Side-chain swaps in a nanobody against a bacterial toxin

The nanobody covers a mostly helical face of a bacterial toxin, where hydrophobic side chains lie among acidic ones, together with a neighbouring stretch of strand. All structures and outcomes here are computed predictions rather than measurements, and real binding may differ.

Target sequence: MKKYVLTISEQATHDLEDIWLYIANDSPQVADKFLDFILEQCQLICSAPEIGRIRDELLPGIRSFPIKRYIVYYRVTAQSIEIIRILSGYRDIDSIF

Starting nanobody: QWQLVESGGGLVQAGGSLRLSCTASGRGFTLIAAGWYRQTAGNEREWVAFILFNVITEYADSVKGRFTISRDNAKNTVYLQMNSLKPEDTAVYYCARLAGITLEGLKADYWGQGTPVTVSS

In silico complex, binder last:
């Protein structure tokens, strides 16, 4: 069983902060639970990287995985799962990649 | 203005325990990823532990099983519980906000002022 190390880009860390702030405006407790959930899903991706949809049209080697209204974009390397972005599913992502 | 403030350092006998605290203050300043580092005189800061929100923790080999990192989301505070302290744990301990977590290492973008810990034999 291959074990991947989770890595998180600087931009994805900012995405998480933005998500937390957005939700915490209504309820900090809900925001905390949702960030826990996102990170638990990132750990699942590390154990089963193939669960995300191939998105080579955005960038070579990129995959996407939906988490509620957000989409996690990640890349699989030899040793790691690299979380690139975590964006609202309503965004036009062509201008981002 | 964003600040990180460490507390809880002091003098302790070998085998003892201390709990360090790191509180983030400032509007919009959230410790999604945070770490503890330590520094002895004449040496570079060395990484001790990190926490990614409440889910993922990692430790330097020299402290595994003795130190525990945790956070209190309501207080925007990260803790380092240090048990079974040894004289080699003597250092100034720094809290840091981490901007990213890569295979090349951890990138800290904000640092506390540090809290000294002395472990006597």
């Amino acid at each position: 069983m291959k074990k991947y190390v989770l890595t998180i880009s600087e931009q994805a860390t900012h995405d998480l902060e933005d998500i937390w702030l957005y939700i915490a405006n209504d309820s900090p407790q809900v925001a905390d639970k949702f960030l826990d959930f996102i990170l638990e899903q990132c750990q699942l991706i590390c154990s089963a990287p193939e669960i995300g949809r191939i998105r080579d049209e955005l960038l070579p080697g990129i995959r996407s995985f939906p988490i509620k209204r957000y989409i996690v974009y990640y890349r699989v390397t030899a040793q790691s799962i690299e979380i690139i972005r975590i964006l609202s599913g309503y965004r036009d992502i062509d201008s981002i990649f | 203005q964003w600040q990180l403030v460490e507390s809880g350092g002091g003098l302790v006998q070998a085998g003892g325990s201390l709990r360090l605290s790191c509180t983030a203050s400032g509007r919009g300043f959230t410790l999604i990823a945070a770490g503890w580092y330590r520094q002895t005189a004449g040496n570079e800061r060395e990484w001790v532990a990190f926490i990614l929100f409440n889910v993922i923790t990692e430790y330097a080999d020299s402290v595994k099983g003795r130190f525990t990192i945790s956070r209190d989301n309501a207080k925007n505070t990260v803790y380092l519980q240090m048990n079974s302290l040894k004289p080699e744990d003597t250092a100034v301990y720094y809290c840091a906000r981490l901007a990213g977590i890569t295979l090349e290492g951890l990138k800290a973008d904000y640092w506390g002022q540090g809290t000294p810990v002395t472990v006597s034999s």

Numbering is sequential along each chain and follows no antibody scheme. In the starting model, the binder's CDR1 loop rests on target Leu16, Glu17 and Trp20, while CDR2 lies mainly along the target helix from Asp32 to Gln43. CDR3 forms salt bridges with target Glu10 and Glu17 and pairs its backbone with that of target Ile8. Each variant is made from the template, meaning the best design so far, and is compared with it.

Swapping Ile56→Tyr and Lys107→His together leaves predicted affinity about the same. Tyrosine rests against target Gln43 as isoleucine does, whereas histidine gives up the lysine's salt bridge to target Glu10 and finds no stable partner. Binder Ile32 gains contact with target Trp20, and binder Asn54 gains a hydrogen bond to target Asp36. The salt bridge may contribute little, or these gains may offset its loss. Neither swap is kept.

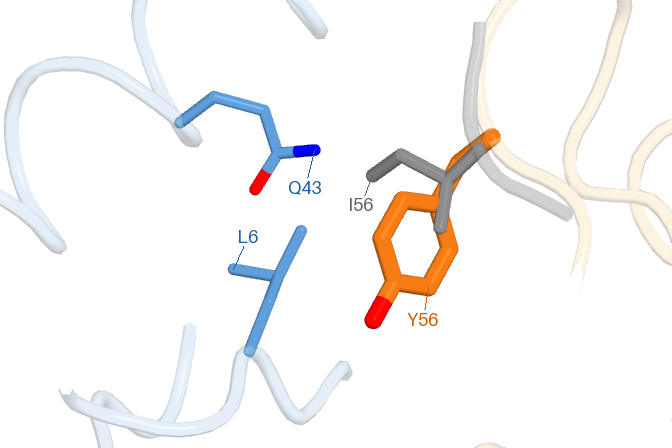
Ile56→Tyr, with the old side chain in gray, the new one in orange, and target Leu6 and Gln43 in blue. Here and below, any dashes link polar atoms that lie close in one sampled model; only those that persist from model to model count as bonds in the text.

The variant with Leu52→Val and Val55→Tyr is predicted to impair binding. Binder Leu52 sits against target Ile8 and Leu39, which the shorter valine only grazes. The new tyrosine keeps target Leu39 but loses Asp36 and Glu40, and binder Phe53 and Ile56 also lose contacts along that helix. CDR2 appears to fit more loosely, although the effects of the two swaps cannot be separated.

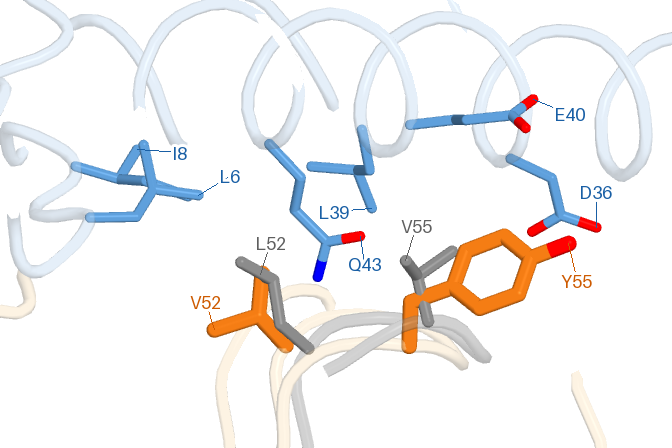
Leu52→Val and Val55→Tyr, with target Ile8, Asp36, Leu39 and Glu40 among the residues shown.

With Ile32→Phe, predicted affinity decreases. The template's isoleucine lies against target Leu16 and Glu17. The variant cannot be placed reliably on the toxin, so its contacts are unknown, but a rigid aromatic ring may need more room than this helix leaves.

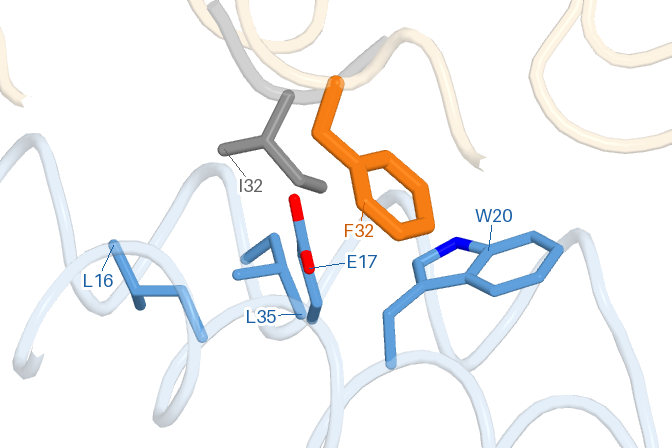
Ile32→Phe beside target Leu16, Glu17, Trp20 and Leu35.

In CDR3, Gly100→Tyr is predicted to impair binding. The glycine makes only glancing contact with target Ile8, Glu10 and Thr13, and the tyrosine variant yields no dependable bound structure. Any space beside the glycine is plausibly too small for a ring.

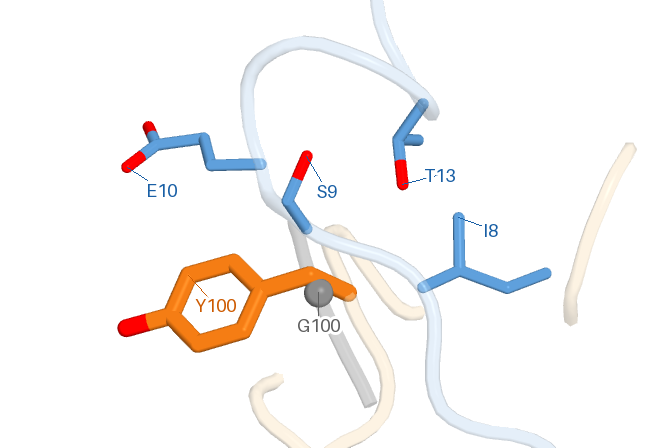
Gly100→Tyr beside target Ile8, Ser9, Glu10 and Thr13.

Val55→Ile makes no appreciable difference to predicted binding. Isoleucine retains the valine's contacts with target Asp36 and Leu39 but not Glu40, and binder Asn54 picks up a hydrogen bond to target Asp36. The site seems to accept a slightly larger branched side chain without benefiting from it, and the template keeps valine.

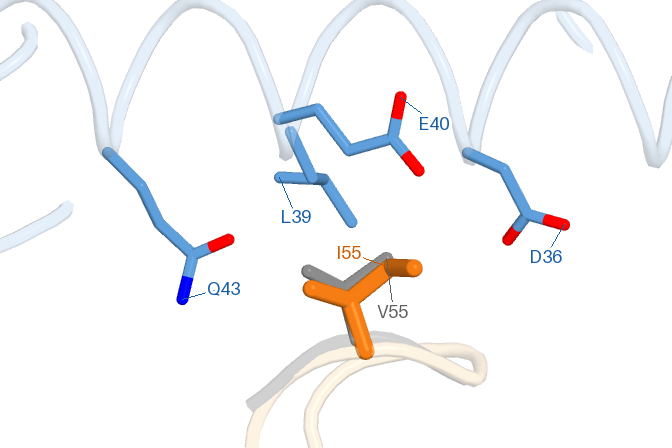
Val55→Ile with target Asp36, Leu39, Glu40 and Gln43.

When Leu52→Met is combined with Ala99→His, predicted affinity decreases sharply. In the template, binder Leu52 contacts target Ile8 and Leu39, while binder Ala99 lies against target Glu10 and hydrogen-bonds through its backbone to target Thr13. Such a close approach could leave little room for histidine. However, the variant's binding geometry is uncertain, and the flexible methionine could also be responsible.

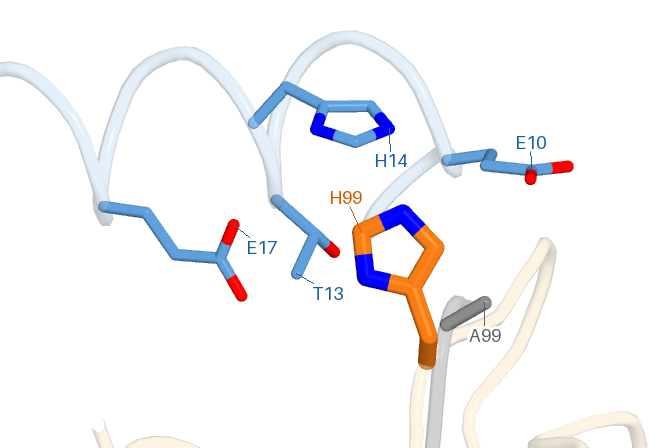
Ala99→His with target Glu10, Thr13, His14 and Glu17.

Gly100→Trp is predicted to impair binding severely. No reliable arrangement emerges to show how tryptophan would sit where glycine skims target Ile8, Glu10 and Thr13. The penalty exceeds that of the smaller tyrosine, consistent with a limit on side-chain volume here.

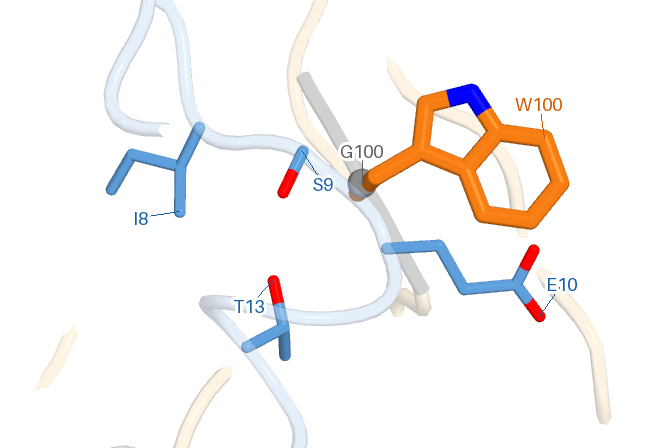
Gly100→Trp beside target Ile8, Ser9, Glu10 and Thr13.

Leu52→Ala brings a large decrease in predicted affinity. Alanine lacks the branched end with which leucine reaches target Ile8 and Leu39, and the variant has no well-defined position on the toxin. Because this swap is made alone, it suggests that covering this hydrophobic patch is an important part of the interface.

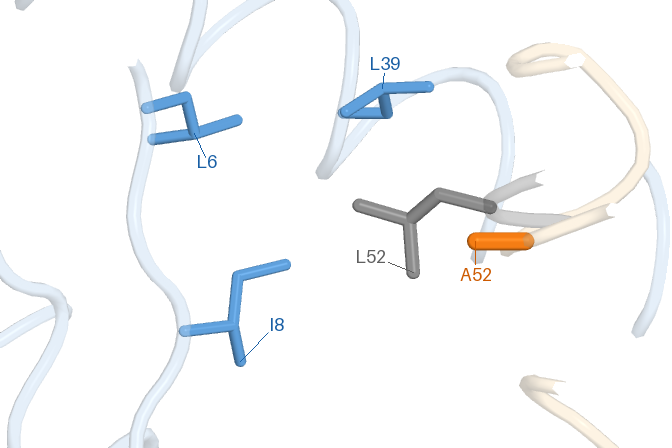
Leu52→Ala with target Leu6, Ile8 and Leu39.

Together, Ile32→Tyr and Ile101→Glu are predicted to impair binding greatly. In the template, binder Ile32 touches target Leu16 and Glu17, and binder Ile101 shares a backbone hydrogen bond with target Ile8. The variant's model is too uncertain to supply new contacts. Tyrosine may crowd the helix, and glutamate brings negative charge toward an already acidic surface, but neither can be singled out.

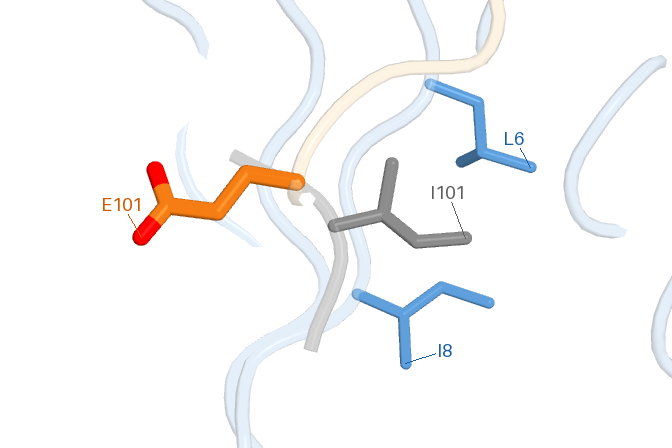
Ile101→Glu next to target Leu6 and Ile8.

With Gly100→Ser, predicted affinity increases. Serine settles against target Ser9 and Glu10, where glycine offers little contact. Binder Ile101 now presses on target Ile8 as binder Leu52 loses its contact there, and binder Asn54 hydrogen-bonds to target Asp36. A small side chain apparently fills a gap that cannot hold tyrosine or tryptophan. This variant becomes the template.

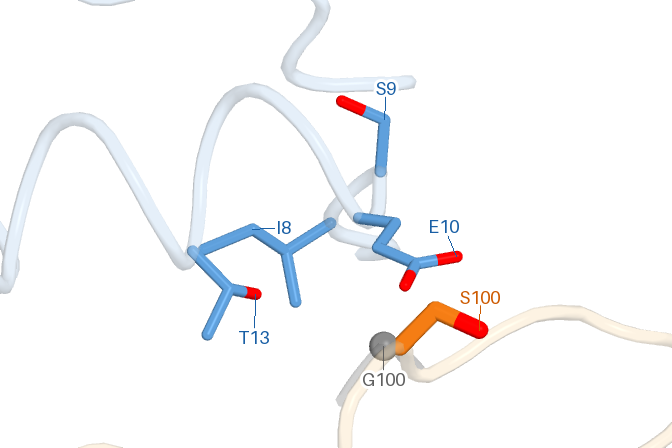
Gly100→Ser beside target Ile8, Ser9, Glu10 and Thr13.

In CDR2, Phe53→Gly is predicted to improve binding. Phenylalanine contacts target Trp20, Asp32, Leu35, Asp36 and Leu39, whereas glycine hardly meets the surface. Other binder residues gain, however: Ile32 reaches target Leu35, Leu52 regains target Ile8, and the Asn54 backbone hydrogen-bonds to target Asp36, although binder Ile101 loses its packing against target Ile8. One reading is that the ring, for all its contacts, props the loop away from the helix and that glycine lets it settle. The swap joins Ser100 in the template.

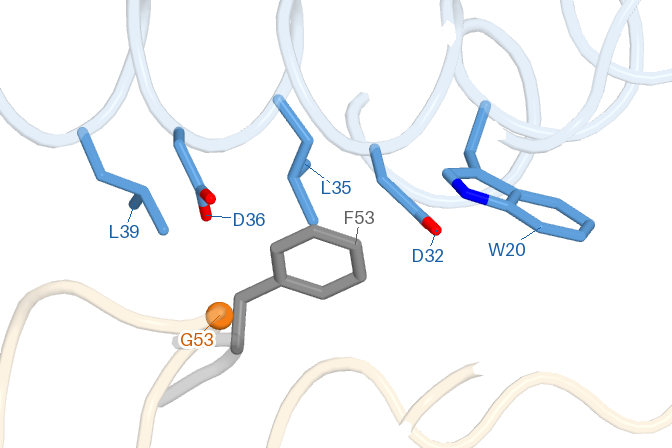
Phe53→Gly with target Trp20, Asp32, Leu35, Asp36 and Leu39.

Thr30→Ser decreases predicted affinity. Threonine leans on target Trp20, while serine loses that contact and only brushes target Glu17. Both side chains carry a hydroxyl, so the likely cause is the loss of threonine's methyl group, a suitable nonpolar partner for the indole ring.

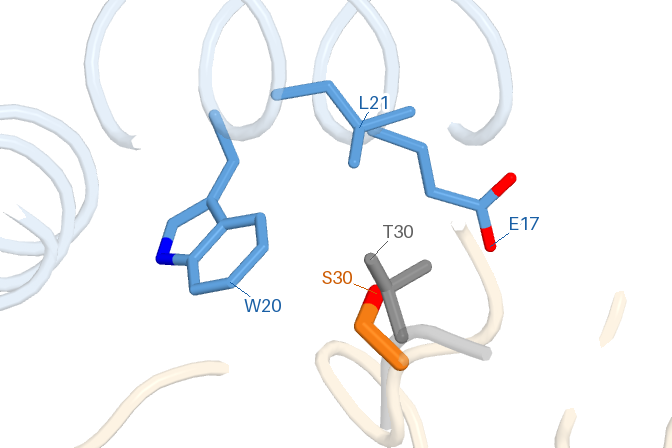
Thr30→Ser near target Glu17, Trp20 and Leu21.

The Arg97→Tyr swap is predicted to impair binding. Tyrosine touches target Glu17 and hydrogen-bonds to it, but cannot reproduce the arginine's salt bridge. Binder Asp109 also comes close to the similarly charged target Glu10. A neutral hydrogen-bond donor seems a poor substitute for positive charge at this acidic site.

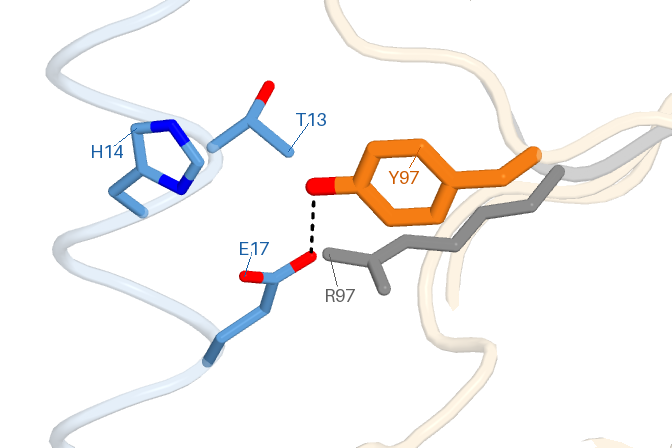
Arg97→Tyr with target Thr13, His14 and Glu17.

For Gly53→Tyr, predicted affinity decreases steeply. Unlike glycine, tyrosine engages the target extensively, hydrogen-bonding to Trp20 and Asp32 and lying against Asp32, Leu35 and Leu39. Meanwhile binder Thr30 loses target Trp20, binder Ile32 loses target Leu35, and the backbone bond from binder Asn54 to target Asp36 disappears. As with phenylalanine, a ring here appears to make its own contacts at the expense of more useful ones nearby.

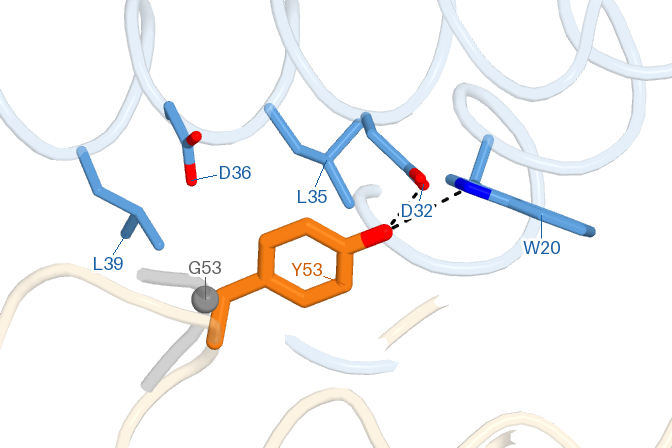
Gly53→Tyr with target Trp20, Asp32, Leu35, Asp36 and Leu39.

Pairing Leu52→Phe with Ser100→Ala is predicted to improve binding. Phenylalanine keeps the leucine's contacts with target Ile8 and Leu39 and extends to Thr13 and Leu16, while alanine touches target Glu10 as serine does. Target Asp32 gains a hydrogen bond from binder Asn54 and a salt bridge from binder Arg71. Binder Asn73 bonds to the backbone of target Pro28, and binder Ile56 leaves target Gln43. Fuller coverage of the hydrophobic patch is a plausible explanation, but neither swap is tested alone. Both pass into the template.

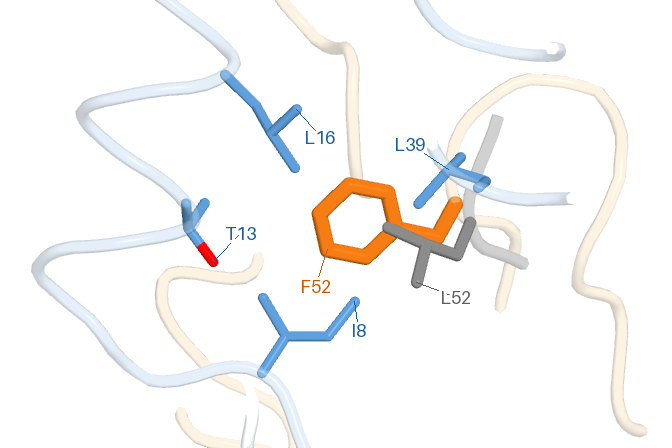
Leu52→Phe among target Ile8, Thr13, Leu16 and Leu39.

A variant carrying Ile32→Phe and Ala99→Asn shows a large decrease in predicted affinity. Phenylalanine holds target Leu16 and Leu35 but loses the isoleucine's contacts with Glu17 and Trp20. Asparagine preserves the alanine's interactions with target Glu10 and Thr13. Further away, the newly acquired bonds from binder Asn54, Arg71 and Asn73 to target Asp32 and Pro28 are lost, suggesting that added bulk shifts the binder. The ring is unfavorable alone in an earlier template, though asparagine may add to the cost.

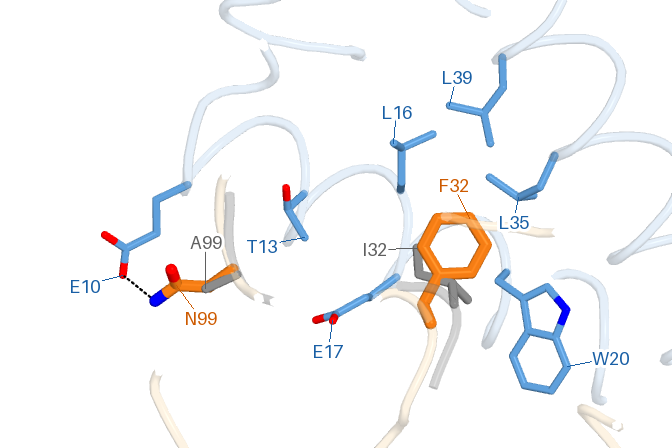
Ile32→Phe and Ala99→Asn with target Glu10, Thr13, Leu16, Glu17, Trp20, Leu35 and Leu39.

Phe52→Asn is predicted to impair binding strongly. It replaces the ring spanning target Ile8, Thr13, Leu16 and Leu39 with a short polar amide, and the resulting complex cannot be modelled with confidence. Like the alanine result at this position, this points to a need for substantial hydrophobic bulk.

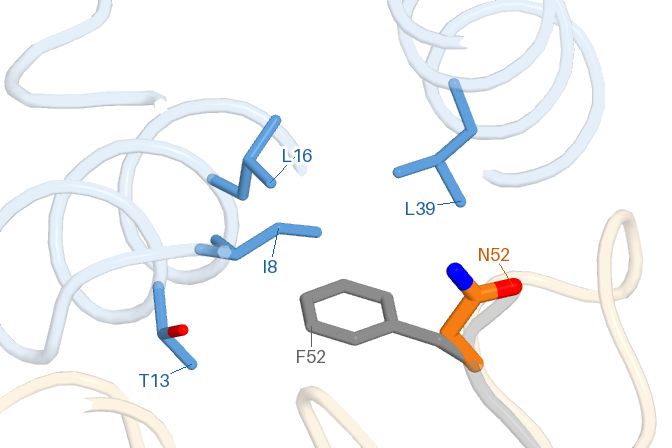
Phe52→Asn, laid onto the template's pose, with target Ile8, Thr13, Leu16 and Leu39.

After Ala99→Ser, predicted affinity is essentially unchanged. Serine keeps the backbone hydrogen bond to target Thr13 and exchanges the alanine's packing against target Glu10 for a hydrogen bond. That glutamate loses its salt bridge with binder Lys107, but is also no longer close to the negative binder Asp109. These changes may roughly cancel, and alanine stays in the template.

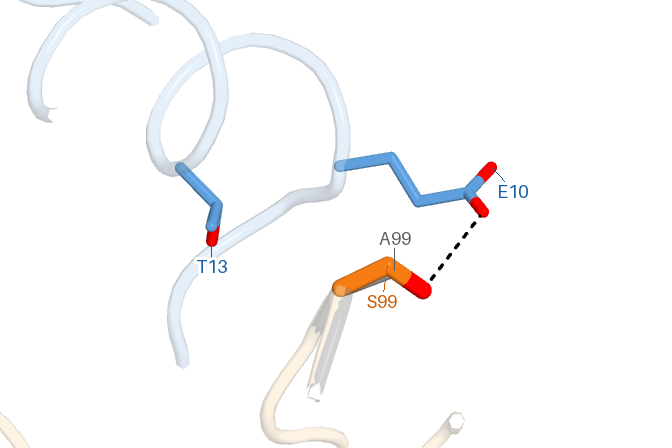
Ala99→Ser next to target Glu10 and Thr13.

Thr30→Ile is predicted to leave binding much as it is. Isoleucine maintains the contacts that threonine makes in this template with target Trp20 and Leu21, and adds Glu17. Taken with the serine result, this suggests that threonine already supplies enough nonpolar surface. The swap is not carried forward.

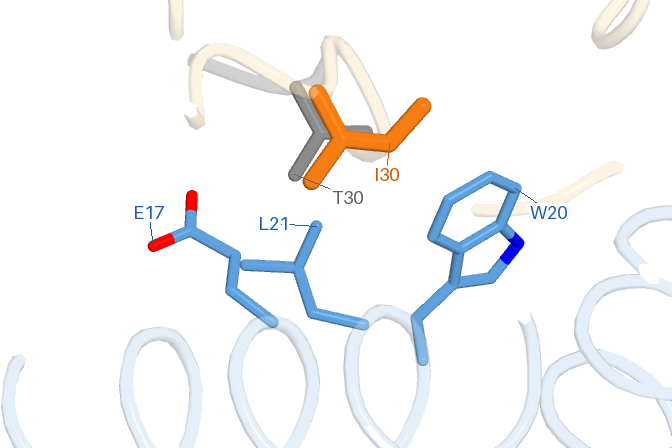
Thr30→Ile near target Glu17, Trp20 and Leu21.

The best design overall differs from the start by Leu52→Phe, Phe53→Gly and Gly100→Ala, the last by way of serine. Its predicted binding is far better than that of the starting nanobody, and its interface is modelled with confidence.

Final nanobody: QWQLVESGGGLVQAGGSLRLSCTASGRGFTLIAAGWYRQTAGNEREWVAFIFGNVITEYADSVKGRFTISRDNAKNTVYLQMNSLKPEDTAVYYCARLAAITLEGLKADYWGQGTPVTVSS

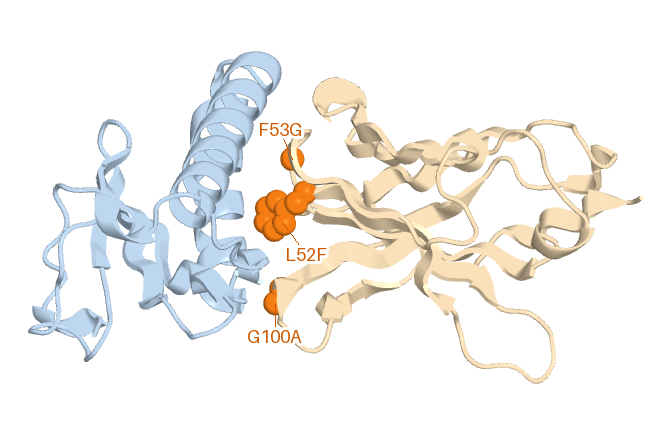
The whole final complex, with the target in pale blue, the binder in pale orange and the side chains that differ from the start as orange spheres.

The predictions favor a binder that covers the toxin's hydrophobic patch while keeping its loops close to the surface. Binder position 52 calls for a large nonpolar side chain, phenylalanine in the best design, against target Ile8, Leu16 and Leu39. Glycine is preferred at binder position 53, apparently allowing the neighbouring Asn54 backbone to bond to target Asp36. In CDR1, isoleucine suits position 32, and either threonine or isoleucine at position 30 covers target Trp20. In CDR3, alanine or serine fits at positions 99 and 100, beside the backbone pairing of binder Ile101 with target Ile8.

Around this core, the models favor positive and polar partners for the target's acids. Binder Arg97 faces target Glu17, and binder Asn54, Arg71 and Asn73 gather around target Asp32, whereas the salt bridge from binder Lys107 appears more dispensable. The predictions argue against aromatic rings at binder positions 32, 53 and 100, small or polar residues at 52, trimming position 30 to serine, and giving up the charge at 97. On this surface, extra contacts from one side chain are expected to help binding only if the surrounding loops can still sit well.